# A nanobody against a Micromonospora YdhG-like protein

## The starting interface

The starting design is a 124-residue nanobody that sits across a loop and a neighboring helix of a YdhG-like domain-containing protein from Micromonospora. All structures and binding changes here are a computational model's predictions, not observations.

Target sequence: MSIDDYLAGLAGPLREIGEKLTPIIAATLPGATGAMWHGHPVWSLGDRPGQRPVCLVKAYGSYVTFGLWRGQEITDPSGRLIPGARAMAAVKLRDVADIDPALFSDWLHAAAHLEEA

Starting nanobody: DVQLVESGGGLVHPGGSLRLSCAASGRTSSIYIVGWFRQAPGKDREFVAAIAWRSGLAYYADSVQGRFTISRDNDKNSVYLQMNSLKPEDTAVYYCAAIGPRGLFASPSSYTYWGRGTQVTVSS

This is the structural model for those sequences.
């Protein structure tokens, strides 16, 4: 199953969110590979899916989660990233209007910059 | 190895305007956010405004929202603070500062690079 297949299987509103997110991720993380991992899209910097993962997209019943593995470590002036387990933080997206391309690109760039130690 | 130089401070009457500039040089690729802070005599440095270096998204302290505008010109590696409707309580030394991708954008202790400051005095 590809990421495109995953998105095509989502209910219309959730599919729109996923389809708006994936170009932002791809443009911001040209060195990352997007692949299905554990049943949802993951973008990773390592040689295999899930190796050095940066971000994920996962649909639930009424929202899409956009998550960052090191989201608690990055500067987030918007306050929209909600801490999760370990160093993760995420945002729940219920409508395409919840996507701020400039803000999300800043988050992704910061996350990738952390990996350039 | 990022250098920040402020300019544009001065004396103005209440209700007046000033435009501060912050020129960045050196390893500017390490900059994630540029912020303005201010310090009045006997007080701690306080957050004024910040701008994301790449996107230009701007963030403001409540006390200056609607009066101050932060902007950037990345061709000139510069950040600007347009200060309108100035009040005597805006009197302070204003500092430009820069932070990488981690830390709290409104906390002075998170900022790695600092300018020397420029005095703003609002007085009758």
């Amino acid at each position: 199953m590809s990421i495109d297949d995953y998105l095509a299987g989502l209910a219309g509103p959730l599919r729109e969110i996923g389809e708006k997110l994936t170009p932002i991720i791809a443009a911001t993380l040209p060195g990352a590979t997007g692949a299905m991992w554990h049943g949802h899209p993951v973008w990773s910097l390592g040689d295999r899916p899930g190796q050095r993962p940066v971000c994920l997209v996962k649909a639930y019943g009424s929202y899409v989660t956009f998550g960052l593995w090191r989201g608690q470590e990055i500067t987030d002036p918007s306050g929209r990233l909600i801490p999760g387990a370990r160093a993760m933080a995420a945002v729940k997206l219920r409508d395409v209007a919840d996507i701020d391309p400039a803000l999300f690109s800043d988050w992704l760039h910061a996350a990738a910059h952390l990996e350039e130690a | 190895d990022v250098q920040l130089v402020e300019s544009g401070g001065g004396l103005v009457h209440p209700g007046g305007s000033l435009r501060l500039s912050c020129a960045a040089s050196g390893r500017t690729s390490s900059i994630y956010i540029v912020g303005w802070f201010r310090q009045a005599p006997g007080k701690d440095r306080e957050f004024v405004a910040a701008i994301a270096w790449r996107s230009g998204l701007a963030y403001y302290a409540d006390s200056v929202q609607g009066r101050f505008t932060i902007s950037r010109d990345n061709d000139k590696n510069s950040v600007y603070l347009q200060m309108n409707s100035l009040k005597p309580e805006d009197t302070a030394v204003y500092y430009c500062a820069a932070i990488g991708p981690r830390g709290l954008f409104a906390s002075p202790s998170s900022y790695t690079y600092w300018g020397r400051g420029t005095q703003v005095t609002v007085s009758s």

Numbering runs sequentially along each chain, without an antibody scheme. In CDR1, Y32 spans target T75, D106 and A110. In CDR2, S55 hydrogen-bonds to target D106, R54 rests on target H109, and L57 covers target A102 and L103. In CDR3, the backbones of P101 and G103 hydrogen-bond to target T75, while R102 forms a salt bridge with target E73. Binder I33, Y59 and F105 gather around target P77.

Each variant is built from the best design so far, called the parent, and compared with it. Edits always refer to the binder.

## CDR2 at the helix and CDR3 at the loop

The bottom line on S55->T is much poorer predicted binding. Serine hydrogen-bonds to target D106, but with threonine the model finds no reliable pose. The hydroxyl is retained, so the added methyl may fit badly in this parent, though no contacts are available to confirm that.

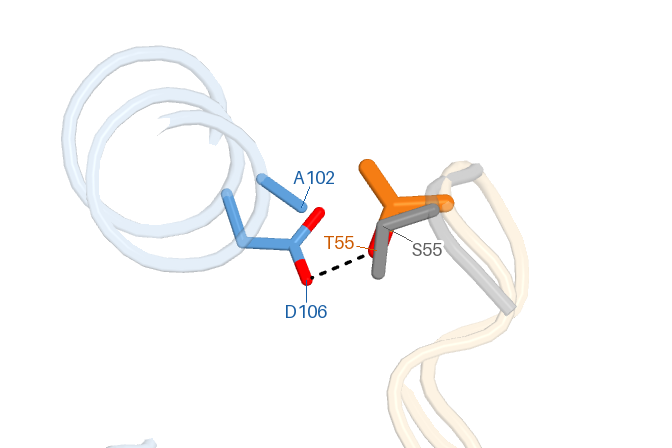
S55->T near target A102 and D106, with the old side chain gray, the new one orange and target residues blue. Throughout, dashed lines are the polar contacts of just the one model drawn; only those that persist from model to model count as bonds in the text.

Under I99->K, predicted affinity goes up sharply. Isoleucine only grazes target T75, whereas the longer, amine-tipped lysine hydrogen-bonds to it. That bond probably outweighs the loss of contact between binder I33 and target P77. This variant becomes the parent.

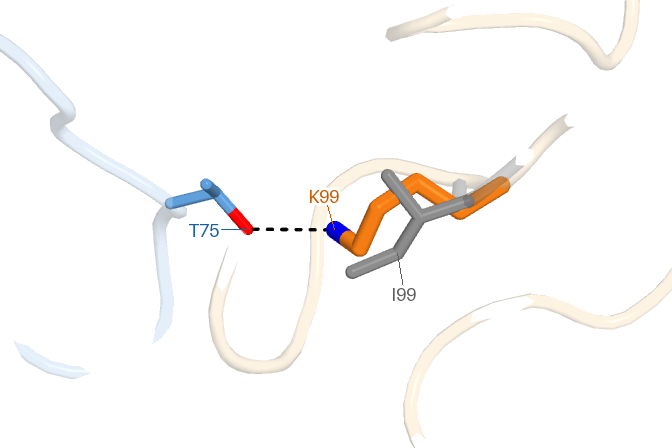
I99->K beside target T75.

S55->M counts as a heavy loss in modeled binding. Serine lies against target A102 and bonds to target D106; the methionine variant has no dependable pose. Methionine is longer and lacks a hydroxyl, and either difference could matter. The parent keeps S55.

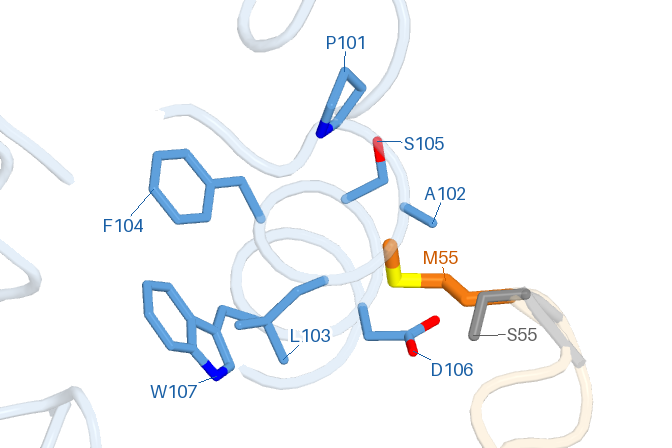
S55->M laid onto the parent's pose, near target A102, S105 and D106.

Modeling suggests that with G100->A, G103->E and L104->Y, the binder loses much of its affinity. In the parent, G100 and L104 brush target T75, and the G103 backbone bonds to it. The variant cannot be placed with confidence. Replacing two glycines may restrict the shape of CDR3, but no edit is tested alone.

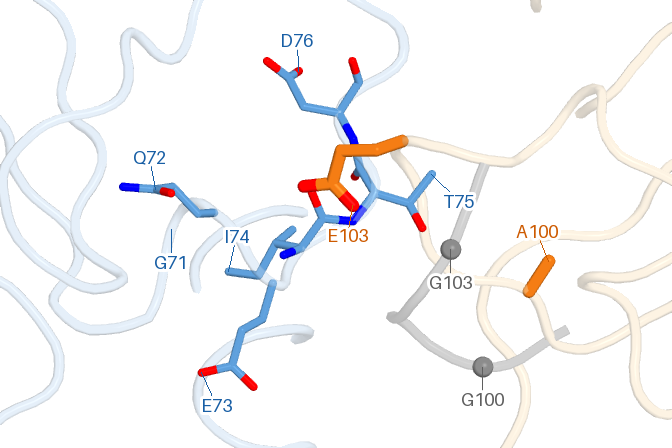
G103->E and G100->A laid onto the parent's pose, along target G71 to D76.

Binding after A52->T and F105->L is predicted to be stronger. Alanine hardly reaches target D106, while threonine packs against it and supplies a hydrogen bond. Leucine keeps phenylalanine's contact with target P77 and adds target T75. Elsewhere, binder Y32 reaches target I74, the S30 backbone bonds to target H113, and S55 bonds to the backbone of target A102. Either edit could be responsible, and both enter the parent.

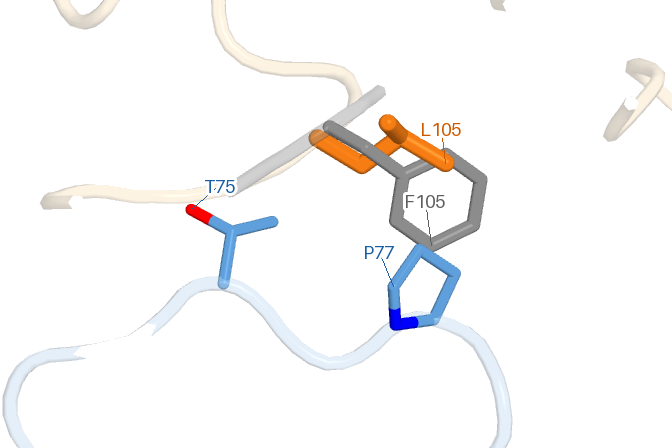
F105->L against target T75 and P77.

## CDR1 and the neighboring loops

For I33->L with G103->R, the bottom line is far poorer predicted binding. Both positions keep their contacts with target T75. However, binder Y32 loses its packing on target I74 and T75, and R102 loses its packing on target E73. The pair may disturb its neighbors, and is not kept.

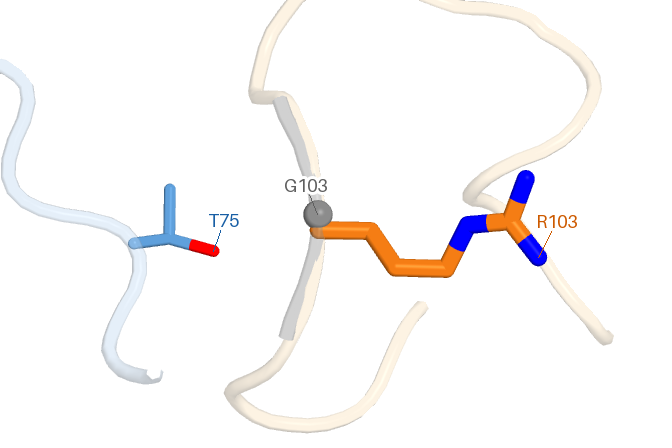
G103->R beside target T75.

Under S30->D, I33->L and R102->Y, computed affinity drops steeply. Position 30 loses its backbone bond to target H113, while leucine still touches target T75. Tyrosine bonds to target R70 and removes a like-charge pairing there, but gives up the salt bridge to target E73. Binder Y32 also leaves target I74, and L105 leaves target T75. The salt bridge is a plausible cost, although I33->L is shared with the previous variant.

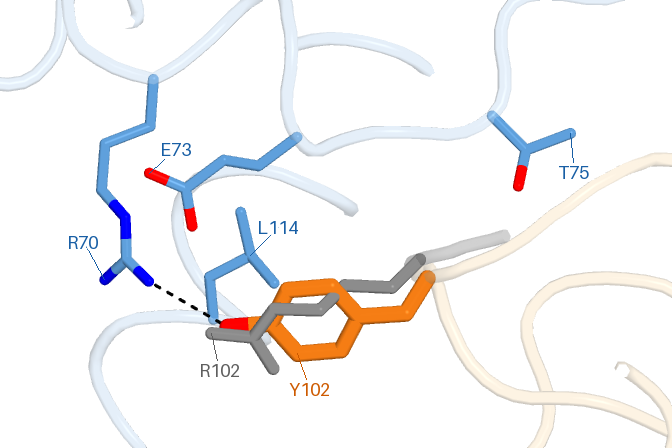
R102->Y among target R70, E73, T75 and L114.

The set S30->E, T52->G and G103->L rates as a large predicted loss, with no credible pose. In the parent, these positions bond to target H113, D106 and T75, respectively. Glycine removes the hydroxyl facing D106, and leucine may crowd the CDR3 turn, but the effects cannot be separated.

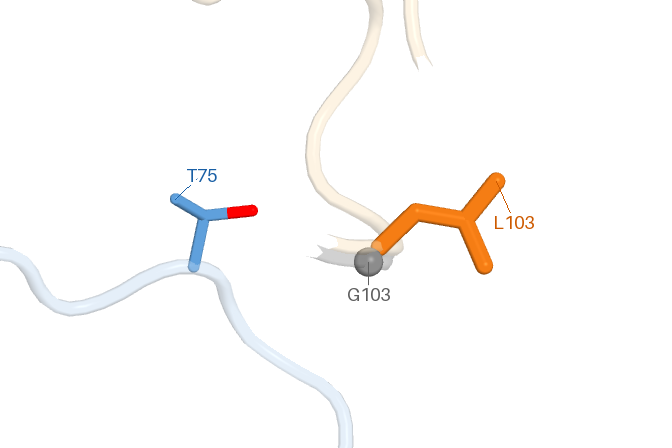
G103->L beside target T75.

Modeling suggests that with S30->D, I33->F and S55->T, the binder gains affinity. Aspartate loses the bond to target H113, while phenylalanine's broad ring extends the packing from target T75 to P77. Threonine keeps a hydrogen bond to target D106 and packs on it and target A102, though serine's backbone-mediated bonds disappear. Binder Y32 shifts its bond from the backbone of target T75 to that of D106 and stops packing on T75.

All three edits enter the parent. Since S55->T alone does badly in the starting design, its effect appears to depend on the surrounding residues.

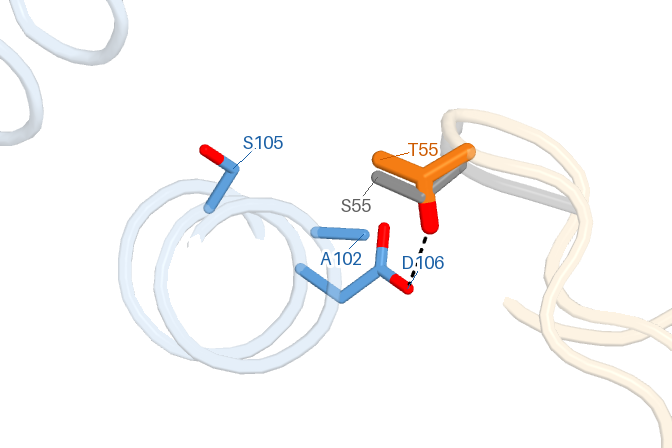
S55->T near target A102, S105 and D106.

Binding after D30->Y is predicted to be about the same. Aspartate skims target H113, and tyrosine only skims target H113 and E116, suggesting a peripheral position. The binder S29 backbone gains a bond to H113, and Y32 returns to target T75 at the expense of its bond to target D106. The parent keeps D30.

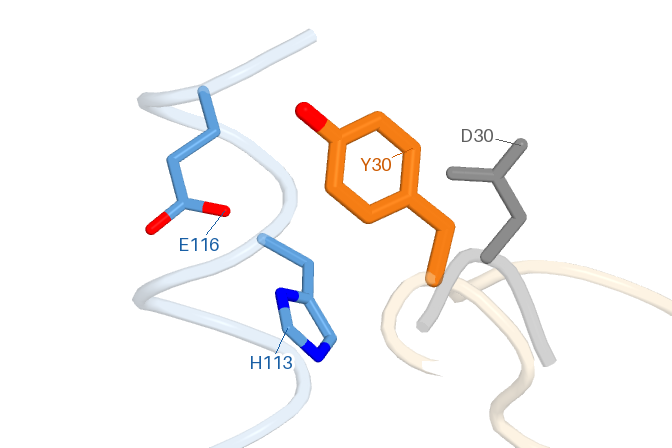
D30->Y near target H113 and E116.

## The CDR2 edge and the central contacts

L57->R comes down to poorer predicted binding. Leucine covers target A102 and L103. Arginine gains a salt bridge to target D100 and still touches L103, but leaves A102. A likely exposed charge pair seems to be worth less than leucine's nonpolar fit, so L57 stays.

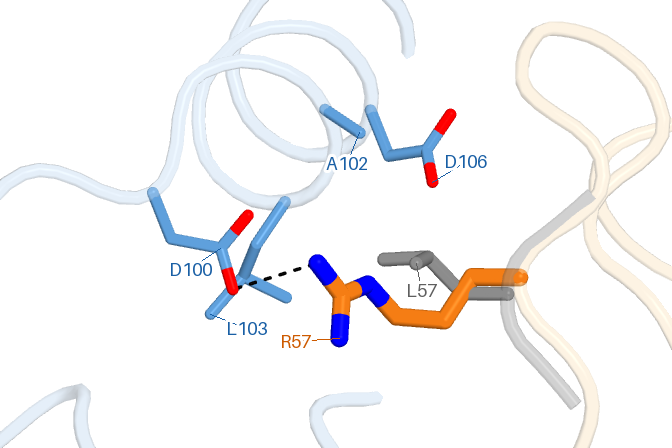
L57->R near target D100, A102, L103 and D106.

Under L57->K and R102->K, modeled affinity falls a long way. K57 keeps leucine's partners and adds a salt bridge to target D100. K102 retains the bridge to target E73 and the contact with target L114, but loses the backbone bond to target T75. These modest changes do not fully explain so large a drop.

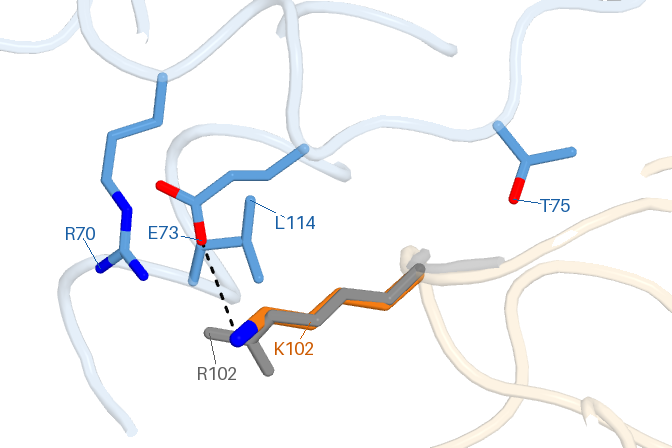
R102->K among target R70, E73, T75 and L114.

Together, Y32->L, F33->Y and T52->R count as a major setback for predicted binding. L32 touches target A110 and H113 but gives up tyrosine's contacts with target I74 and D106. Y33 packs as phenylalanine does. R52 adds a salt bridge to target D106 and a bond to target H109, while binder T55 leaves target A102. The smaller residue at 32 or the bulk at 52 may outweigh the new polar contacts.

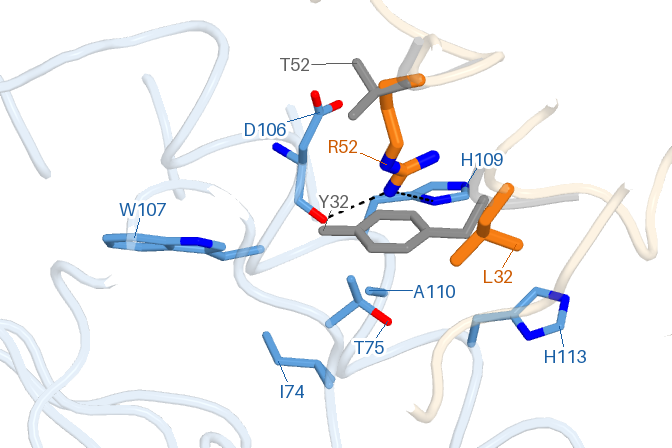
Y32->L and T52->R near target I74, D106, H109, A110 and H113.

The model suggests that with F33->M, L57->Y and L105->H, the binder loses a great deal of affinity. Methionine keeps target T75 and P77, and tyrosine adds a hydrogen bond to target D100 while still covering A102 and L103. The more polar histidine retains target P77 but loses T75, and binder Y32 loses target I74. Thinner packing on the target loop is a possible cause.

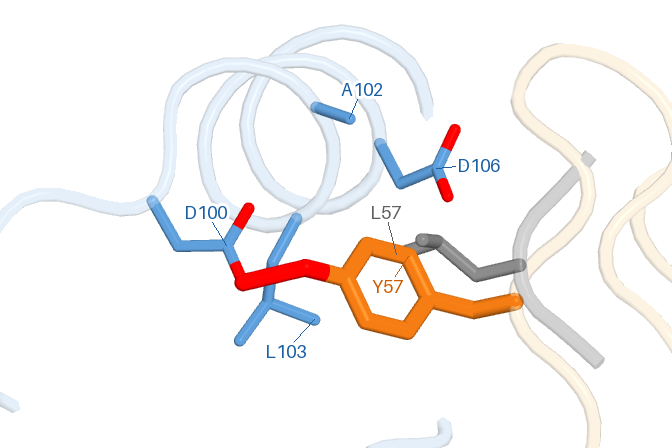
L57->Y near target D100, A102, L103 and D106.

Binding after Y59->F, R102->E and L104->D is expected to be much weaker, and no trustworthy pose emerges. In the parent, Y59 rests on target P77, L104 grazes target T75, and R102 pairs with target E73. Two new acids near that glutamate could cause repulsion, although neither is isolated.

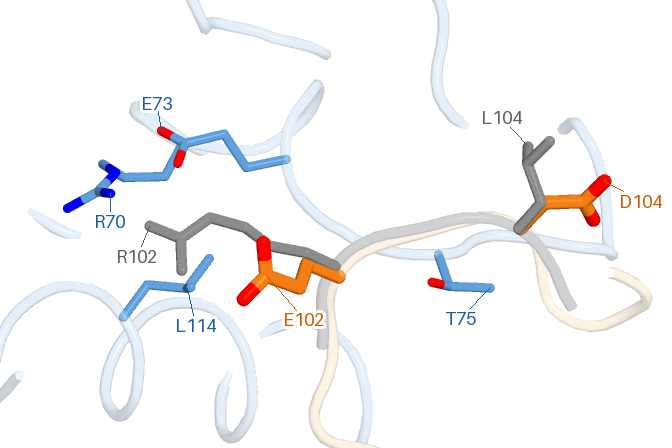
R102->E and L104->D laid onto the parent's pose, near target R70, E73, T75 and L114.

The bottom line on T55->S, K99->I and R102->Y is far poorer computed binding, with an uncertain pose. Serine keeps a hydroxyl for target D106, but isoleucine cannot make lysine's bond to target T75, and tyrosine cannot form a salt bridge with target E73. The result is consistent with the earlier predicted gain from K99.

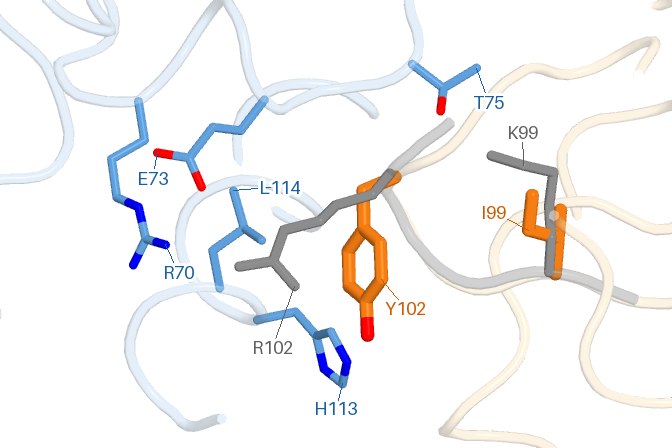
R102->Y and K99->I near target R70, E73, T75, H113 and L114.

Under L57->P, P101->A and L105->F, predicted affinity goes down sharply, and the model cannot settle on a pose. The parent's leucines pack on target A102 and L103 and on target T75 and P77. Its P101 bonds to T75 through the backbone and packs on target A110 and L114. Adding a proline to CDR2 and removing one from CDR3 could reshape both loops.

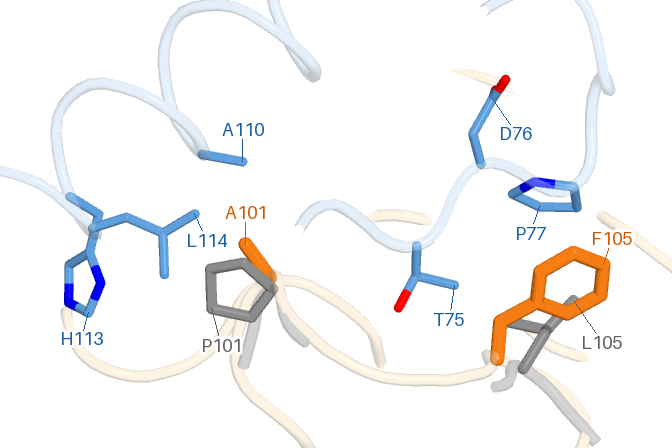
P101->A and L105->F laid onto the parent's pose, near target T75, P77, A110 and L114.

R54->K with L57->N rates as a large loss in modeled binding. Lysine rests on target H109 as arginine does. Asparagine bonds to target D106 but abandons target A102 and L103, and binder Y32 loses target I74. Uncovering the nonpolar patch is a plausible cause, and the parent stands.

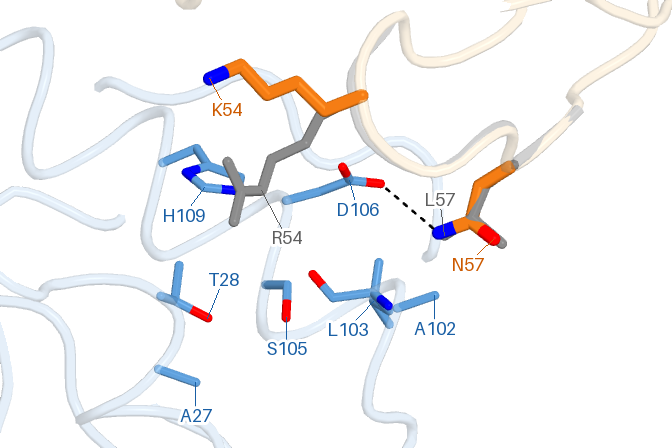
L57->N and R54->K near target A102, L103, D106 and H109.

## The resulting complex

The best design carries S30->D, I33->F, A52->T, S55->T, I99->K and F105->L. It is predicted to bind far better than the start, with a confidently modeled interface.

Final nanobody: DVQLVESGGGLVHPGGSLRLSCAASGRTSDIYFVGWFRQAPGKDREFVAAITWRTGLAYYADSVQGRFTISRDNDKNSVYLQMNSLKPEDTAVYYCAAKGPRGLLASPSSYTYWGRGTQVTVSS

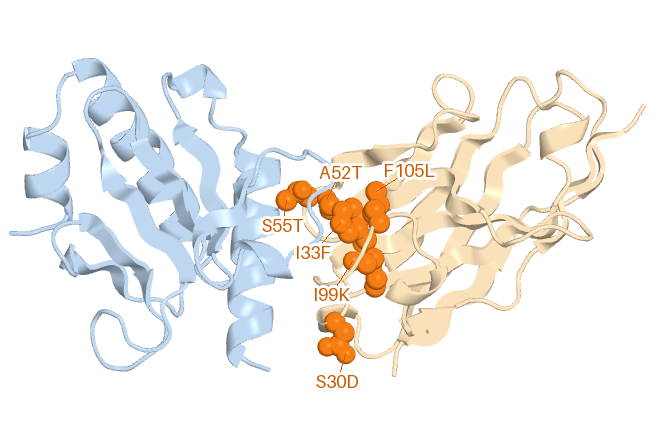
The whole final complex, with the target pale blue, the binder pale orange and side chains that differ from the start as orange spheres.

## What the target wants

At the target loop, the predictions favor hydrogen bonds to T75 from binder K99 and the backbone of P101, R102 and G103, with arginine at 102 pairing with target E73. Lysine at 99 is the only predicted gain traced to a single edit. Around target P77, they favor nonpolar or aromatic side chains: binder F33, Y59 and L105.

At the target helix, they favor small hydroxyl residues at binder 52 and 55 facing D106, with threonine at 55 depending on context. Leucine at 57 suits target A102 and L103, and Y32 links loop and helix. Binder position 30 accepts aspartate or tyrosine about equally.

The predictions argue against trading L57 for a polar contact, lengthening position 55, or replacing G103 or R102, although those last two are changed only alongside other edits. An added salt bridge or hydrogen bond does not by itself make a better modeled binder.